# Editing a nanobody against a putative aldolase

Target, a putative 4-hydroxy-4-methyl-2-oxoglutarate aldolase from Pseudomonadota: MTNWQDPRYKELSTAEISDALDFFGLPGPAHGLGCVTGDHKIMGRAFTVRFAPVDPLNAGTVGDFIDDVEETEIIVLDNEGRTDCTVWGGILSQIAKRKNLRGTVIHGVCRDSHEAMDCGYPIFSRGTFMRTGKDRVQVEEVGGAVSLGDVRVNPGDLLVGDRDGVVVIPFSRVLEVLERAVKTRQAEQDIIQATESGSSLRAAREALGYHTLQRKQAGQA

Starting nanobody (VHH): QVQLQESGGGLVQAGGSLRLSCAASGRRGYFLIMGWFRKAPGKEREFVAAIRLSGGSTYYADSVKGRFAFSRDNAKNTVYLQMNSLKPEDTAVYYCVADRRFNQDLENEDDWQYWGQGTQVTVSS

The predicted pose of the binder on its target:
């Protein structure tokens, strides 16, 4: 059993995780997404849903996938980044909050954001828009790879979201990325403590090796 | 882990009827499409029928069109195949199939992600 829910990891910011991903040469920060329903911190495993424009020859619908989502999961909706119709609204927000789901991340837009804000449900998206996706888009795949901006999200990947946005961690690399992020966090706290004791920022960083901590040397993993 | 469980097979006289059912159980029982294949002795597996669960569109092989029909119980995760006017040629093991994608060739057995264990249907003359 992977221990990605260790309390030490709960404190990590998306910035600290982004730096850890850079150390390993991995992508992950999803451009253009922010929380549209307040100031929320989320962490959970991706439950992925891919949408496509409606196929009039083989029409589908927006689907009822929410009944399969588990409490440790974040719903990831890939509407190809479209901002002209929504794949999430007020009914889904109310159900998701009742199910105690960790949040929803949308490559696209949502509507009824006031209802999600009022009940405290976290939604990260490219923004909000009022027009339904019904008869415009359809669910094409559940549980497959999707995109958040230019970042690939495989089902079960770990997502972290905060005030700065959303970052994706490949689950096969999750513990090493999280542990590296913990090291970065500790080094930053040590630097802050040193400056509170009178050290200059430059001196504290040189003494603690901060600049080399963030760079991977050639030939090291 | 999801499992597909077939039931309703058995022995029936030609001209008779049977109703097959397929229930999805276990973790993540939501599918976009479900259907049936069958394997008769000496023949390859062949497509019988499919239904898109979130749109209701149905598809039938020519050999069963007009005789077989899907229905659903309002209870979730179960589909039924009503098989009427059965012929000895319908004798086969019937397999429930399911997928979380829409973009598959329905008649290609390799395109389906999930398969049940099968249920025997025998039509006597």
């Amino acid at each position: 059993m992977t221990n990605w829910q260790d309390p030490r990891y709960k404190e990590l910011s998306t910035a600290e995780i982004s730096d850890a991903l850079d150390f390993f040469g991995l992508p992950g920060p999803a451009h253009g997404l922010g929380c549209v329903t307040g100031d929320h911190k989320i962490m959970g495993r991706a439950f992925t849903v891919r949408f496509a424009p409606v196929d009039p020859l083989n029409a589908g619908t927006v689907g009822d996938f929410i009944d399969d989502v588990e409490e440790t999961e974040i719903i990831v909706l890939d509407n190809e980044g479209r901002t002209d119709c929504t794949v999430w609204g007020g009914i889904l927000s109310q159900i998701a909050k009742r199910k105690n789901l960790r949040g929803t991340v949308i490559h696209g837009v949502c509507r009824d954001s006031h209802e999600a804000m009022d009940c405290g449900y976290p939604i990260f998206s490219r923004g909000t828009f009022m027009r339904t996706g019904k008869d415009r888009v359809q669910v094409e795949e559940v549980g497959g790879a999707v995109s958040l901006g230019d970042v690939r999200v495989n089902p079960g990947d770990l997502l972290v979201g905060d005030r700065d946005g959303v970052v994706v961690i490949p689950f096969s690399r999750v513990l090493e990325v999280l542990e590296r992020a913990v090291k970065t966090r500790q080094a930053e706290q040590d630097i802050i403590q040193a400056t509170e004791s009178g050290s200059s920022l430059r001196a504290a960083r040189e003494a603690l090796g901060y600049h080399t901590l963030q760079r991977k040397q050639a030939g090291q993993a | 882990q999801v499992q597909l469980q077939e039931s309703g097979g058995g022995l029936v006289q030609a001209g008779g009827s049977l109703r097959l059912s397929c229930a999805a159980s276990g973790r993540r029982g939501y599918f976009l499409i479900m259907g049936w294949f069958r394997k008769a002795p000496g023949k390859e597996r062949e497509f019988v029928a499919a239904i898109r669960l979130s749109g209701g569109s149905t598809y039938y092989a020519d050999s069963v069109k007009g005789r077989f029909a899907f229905s659903r119980d309002n209870a979730k995760n179960t589909v039924y195949l009503q098989m009427n006017s059965l012929k000895p040629e319908d004798t086969a093991v019937y397999y429930c199939v399911a997928d979380r994608r829409f973009n598959q060739d329905l008649e290609n057995e390799d395109d389906w992600q999930y398969w049940g264990q099968g249920t025997q249907v025998t039509v006597s003359s």

All structures and binding outcomes here were computed, and none was measured. Numbering runs sequentially along each chain, without an antibody scheme.

The site combined a target loop around Asn58 to Phe65, an acidic patch of Asp68, Glu70 and Glu73, and a strand from Gln138 to Val142. In the binder's CDR1, Arg27 and Arg28 formed salt bridges with the acidic patch, Tyr30 lay against target Asp64, Phe65 and Val142, and Leu32 rested on the strand. CDR2 reached the target loop through Ser54 and Tyr59. In CDR3, Arg100 and Phe102 paired their backbones with target Val142 and Glu140, respectively.

## The aromatic contacts and the target loop

Tyr30Lys + Phe102Trp came out far behind the starting design in the prediction. Binder Tyr30 had supplied ring packing and a hydrogen bond to the target's Asp64 backbone, while Phe102 had covered target Val139 and Glu140. The variant could not be placed reliably, so its contacts were unknown. Losing one ring or enlarging the other could each have spoiled the fit. The starting design remained the running best.

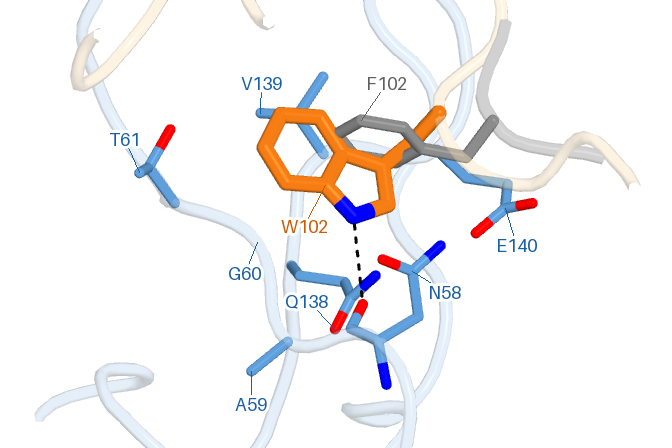
Phe102Trp, with the old side chain in gray, the new one in orange, and target residues including Gln138, Val139 and Glu140 in blue. Throughout, dashed lines are the polar contacts of just the one model drawn; the text follows the consensus of the predictions, so the two can differ.

Ser54Gln + Gly55Ser + Ser57Asn was a better predicted binder and became the running best. Binder Ser57 had lacked a steady partner, whereas Asn57 hydrogen-bonded to target Asn58 and the Leu57 backbone. Gln54 traded serine's hydrogen bond to target Thr61 for packing against Gly60 and Thr61, and binder position 55 still only grazed the loop. Binder Phe102 also gained contact with target Asp55. The longer amide side chains plausibly reached the loop more easily, though no edit was tested alone.

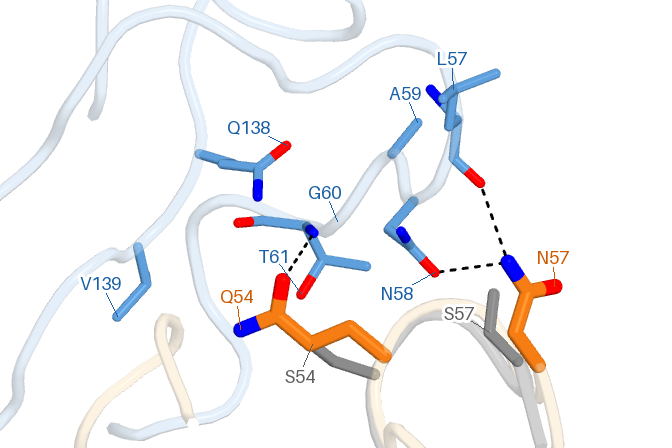
Ser54Gln and Ser57Asn beside target Leu57, Asn58, Gly60 and Thr61.

## The strand around Glu140 and its neighbors

With Tyr30Ile + Tyr59Ser + Phe102His, predicted binding was weaker than for the running best. Of tyrosine's target partners, Ile30 kept only Val142, and Ser59 lost the hydrogen bond to target Asn58. Binder Asn57 also lost its loop bonds, and Arg27 its salt bridge. New hydrogen bonds from His102 to target Asp55 and Gln138, and from binder Arg52 to target Asn58, apparently did not compensate.

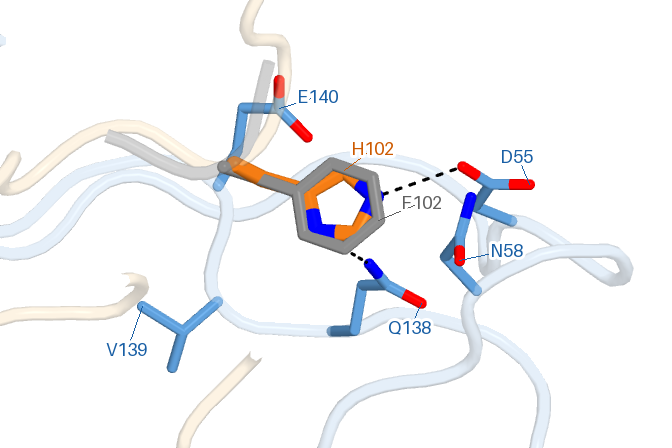
Phe102His among target Asp55, Asn58, Gln138 and Glu140.

Leu32Phe + Phe102His + Asn103Gly underperformed by a wide margin in silico. Binder Leu32 had sat on target Val139 and Glu140, and Asn103 had hydrogen-bonded to that glutamate. No dependable complex emerged for the variant. Since His102 had been compatible with docking in the previous variant, suspicion fell on the bulkier Phe32 or the more flexible Gly103.

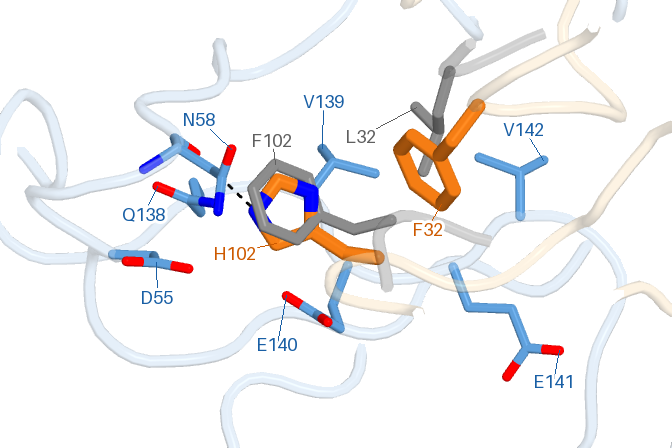
Phe102His and Leu32Phe along the target strand from Gln138 to Val142.

Ser55Tyr + Phe102Ser was computed to be unfavorable. Tyr55 spread over target Ala59, Gly60 and Thr61, but binder Asn57 lost its hydrogen bonds to the same loop. Ser102 kept the backbone pairing with target Glu140 and added a hydrogen bond to it, while giving up the ring's contacts with Asp55 and Asn58. Either the disturbed loop bonds or the loss of a nonpolar side chain could have outweighed the gains.

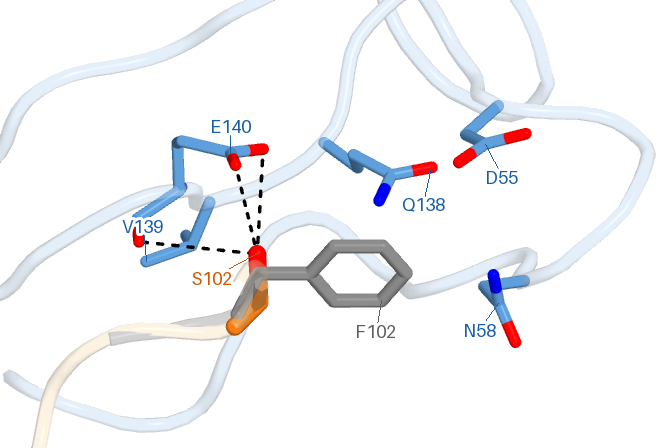
Phe102Ser near target Asp55, Asn58 and Glu140.

Arg28Phe + Asn57His + Phe102Ser made a much poorer predicted binder. Its position on the target was unresolved. Binder Arg28 had leaned on target Phe47, bonded to the Asp68 backbone and formed a salt bridge with Glu73, and phenylalanine could offer only the packing. His57 also replaced an amide that had bonded to the target loop. Ser102 had docked before, so these other edits probably contributed.

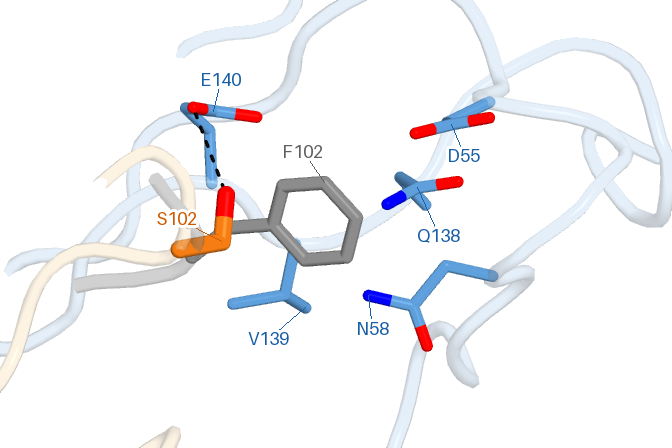
Phe102Ser with target Gln138, Val139 and Glu140.

Predicted binding was far weaker with Arg100Phe + Phe102Asp. Both binder positions had paired with the target strand through their backbones, and no trustworthy model showed whether that pairing survived. Aspartate would put a negative charge near target Asp55 and Glu140, while removing arginine took a positive charge away from an acidic site. Charge mismatch was therefore a reasonable inference.

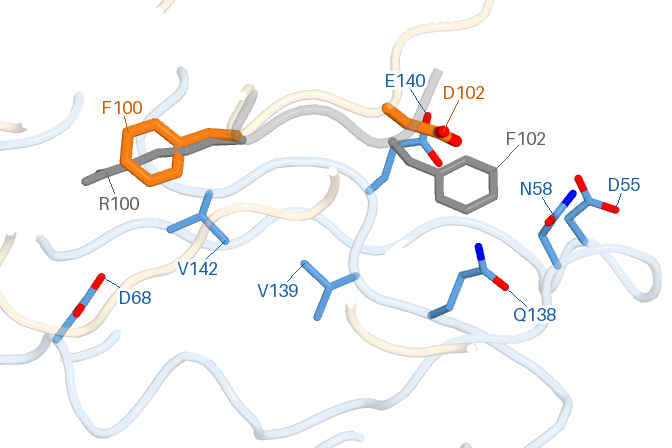
Phe102Asp and Arg100Phe, overlaid on the earlier design's pose, near target Asp55, Asp68, Glu140 and Val142.

Leu32Thr + Ser55Gln + Asn57Ser fell far behind the running best in the prediction. No convincing pose was found. Threonine offered less nonpolar surface than binder Leu32 had laid on target Val139, and position 57 reverted to the serine that had originally lacked a steady contact. Binder Ser55 had only brushed the target, leaving the effect of Gln55 unclear.

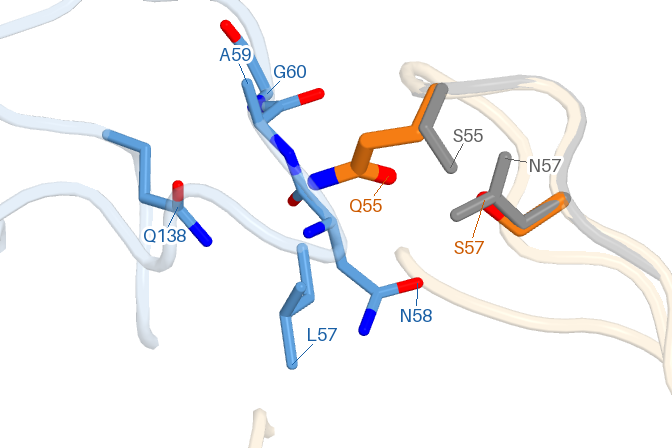
Ser55Gln and Asn57Ser, overlaid on the earlier design's pose, beside target Leu57, Asn58, Ala59 and Gly60.

Gly29Ser + Phe102Leu outperformed the running best in silico, and both edits were carried forward. Leu102 kept the packing and backbone bond with target Glu140 but no longer reached Asp55 or Asn58. Ser29 only skimmed target Asp68, to which glycine had made a backbone hydrogen bond. These sparser contacts did not explain the gain, but the result suggested that binder position 102 did not need an aromatic ring.

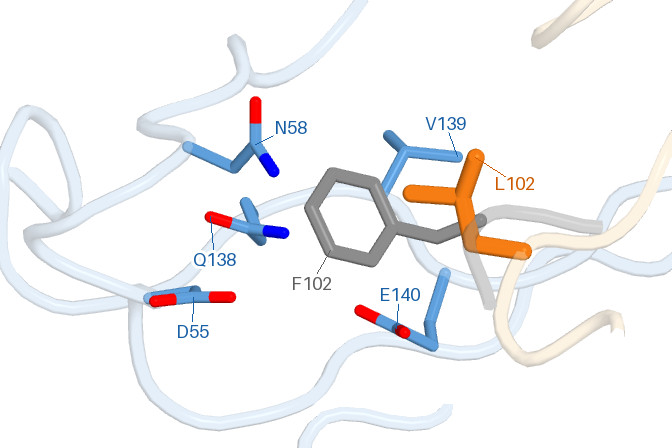
Phe102Leu near target Asp55, Asn58, Val139 and Glu140.

## The Phe65 and Val142 surface and the interface rim

Tyr30Arg + Tyr59Thr was a poorer predicted binder than the updated running best. Arg30 left tyrosine's place against target Asp64, Phe65 and Val142 and formed a salt bridge with Asp67. Thr59 lost the bond to target Asn58, binder Arg28 lost its bridge to Glu70, and binder Leu32 and Gln54 shifted their contacts. A new charge pair seemed insufficient to replace what the tyrosines had provided.

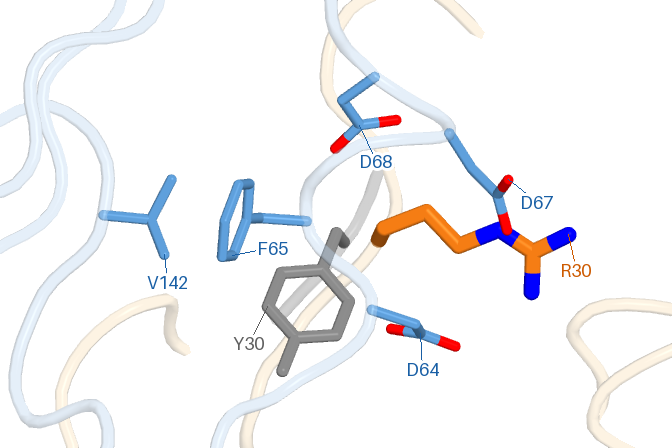
Tyr30Arg among target Asp64, Phe65, Asp67, Asp68 and Val142.

Tyr30Lys + Leu32Asn + Arg100Trp was computed to be strongly unfavorable. The binder had previously covered target Phe65, Val139 and Val142 from these positions, and the variant had no reliable placement. Polar replacements for Tyr30 and Leu32 would suit that nonpolar surface poorly, although the bulky, uncharged Trp100 could also have contributed.

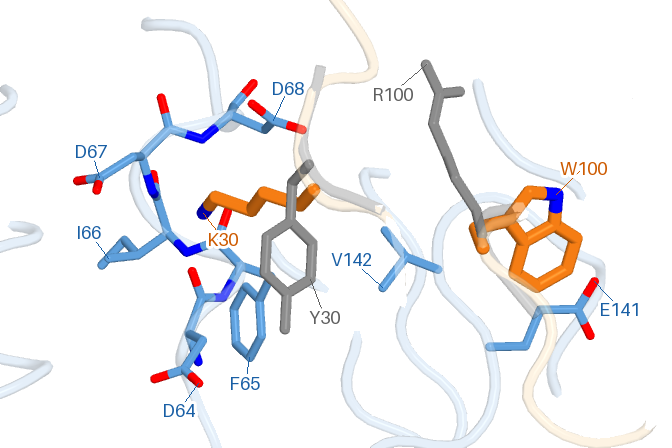
Arg100Trp and Tyr30Lys, overlaid on the earlier design's pose, near target Phe65, Asp68 and Val142.

Leu53Pro + Gln104Ile came out ahead in the prediction and became the running best. Neither position touched the target steadily, before or after. Elsewhere, binder Leu32 gained packing with target Val142, Gln54 reached target Gly63, and Asn103 hydrogen-bonded to target Glu140. Binder Arg52 lost packing with target Asn58, and Gln54 its bond to the Thr61 backbone. The benefit was presumably indirect, perhaps through loop shape, since proline restricts the backbone.

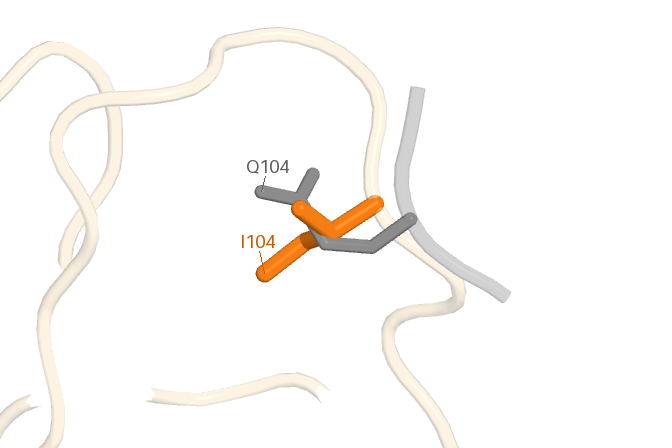
Gln104Ile, with no target residue close enough to be drawn.

For Tyr30Arg + Arg100Ser, predicted binding was much weaker. Binder Tyr30 had nestled against target Gly63, Asp64, Phe65 and Val142, with Arg100 bonded to the Val142 backbone. The variant's own contacts could not be established. Arg30 had still docked in an earlier background, which suggested that losing Arg100 added to the damage.

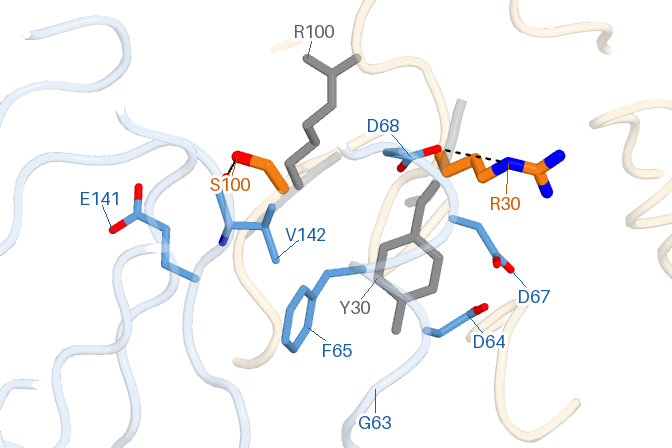
Tyr30Arg and Arg100Ser near target Asp64, Phe65, Asp68 and Val142.

Tyr30Asn + Arg100Trp underperformed heavily in silico. Asn30 packed against and hydrogen-bonded to target Asp68, abandoning the surface from Gly63 to Phe65 as well as Val142. Binder Arg28 and Ser29 lost their own bonds to Asp68. Trp100 kept the backbone pairing and lay against target Val142, and binder Arg52 regained packing with Asn58. Intact strand pairing apparently could not offset the disrupted CDR1 contacts, the lost positive charge, or both.

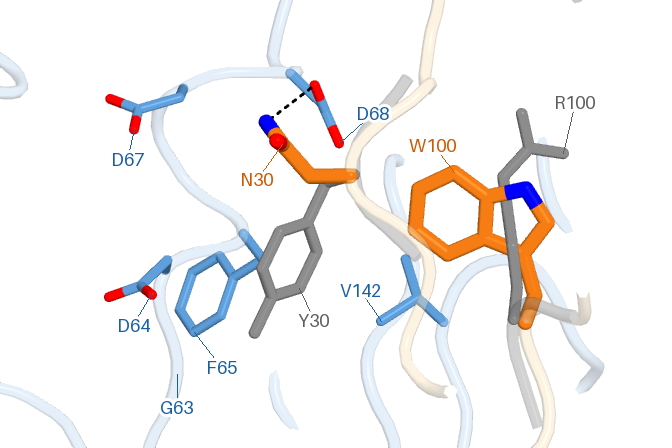
Tyr30Asn and Arg100Trp near target Gly63, Phe65, Asp68 and Val142.

## The whole interface

The overall best design carried Gly29Ser + Leu53Pro + Ser54Gln + Gly55Ser + Ser57Asn + Phe102Leu + Gln104Ile. It was a far better predicted binder than the start, with a confidently modelled interface.

Final sequence: QVQLQESGGGLVQAGGSLRLSCAASGRRSYFLIMGWFRKAPGKEREFVAAIRPQSGNTYYADSVKGRFAFSRDNAKNTVYLQMNSLKPEDTAVYYCVADRRLNIDLENEDDWQYWGQGTQVTVSS

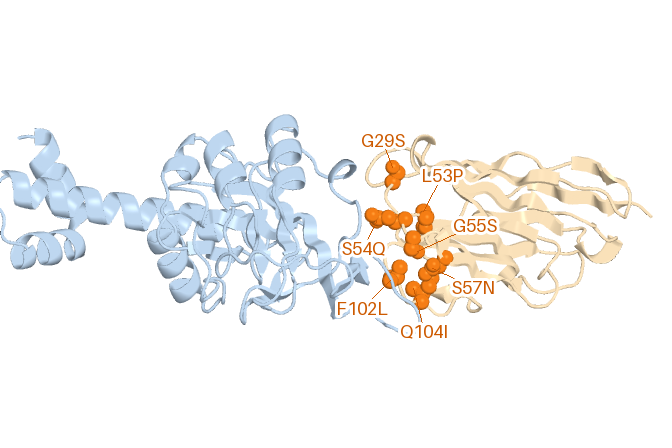
The final complex, with the target in pale blue, the binder in pale orange and side chains that differ from the start as orange spheres.

Because edits always came in groups, the preferences at single positions remained inferences. In CDR1, the predictions favored keeping Arg27 and Arg28 opposite target Glu70 and Glu73, and Leu32 on target Val139 and Val142. They also favored Tyr30, whose ring covered target Phe65 and Val142 while its hydroxyl bonded to the Asp64 backbone. In CDR2, they favored polar side chains long enough to hydrogen-bond to the target loop: Gln54, Asn57 and Tyr59. In CDR3, they favored backbone pairing with the target strand, with arginine at 100, a moderately sized nonpolar residue such as leucine at 102, and Asn103 beside target Glu140. Binder Pro53 and Ile104 were favored together despite lacking steady target contact.

The predictions disfavored every variant that replaced binder Arg28, Tyr30, Leu32, Tyr59 or Arg100, or that put tryptophan, histidine, serine or aspartate at 102. On this target they favored adding contacts around the existing packing and charge pairs over trading those away for new polar bonds.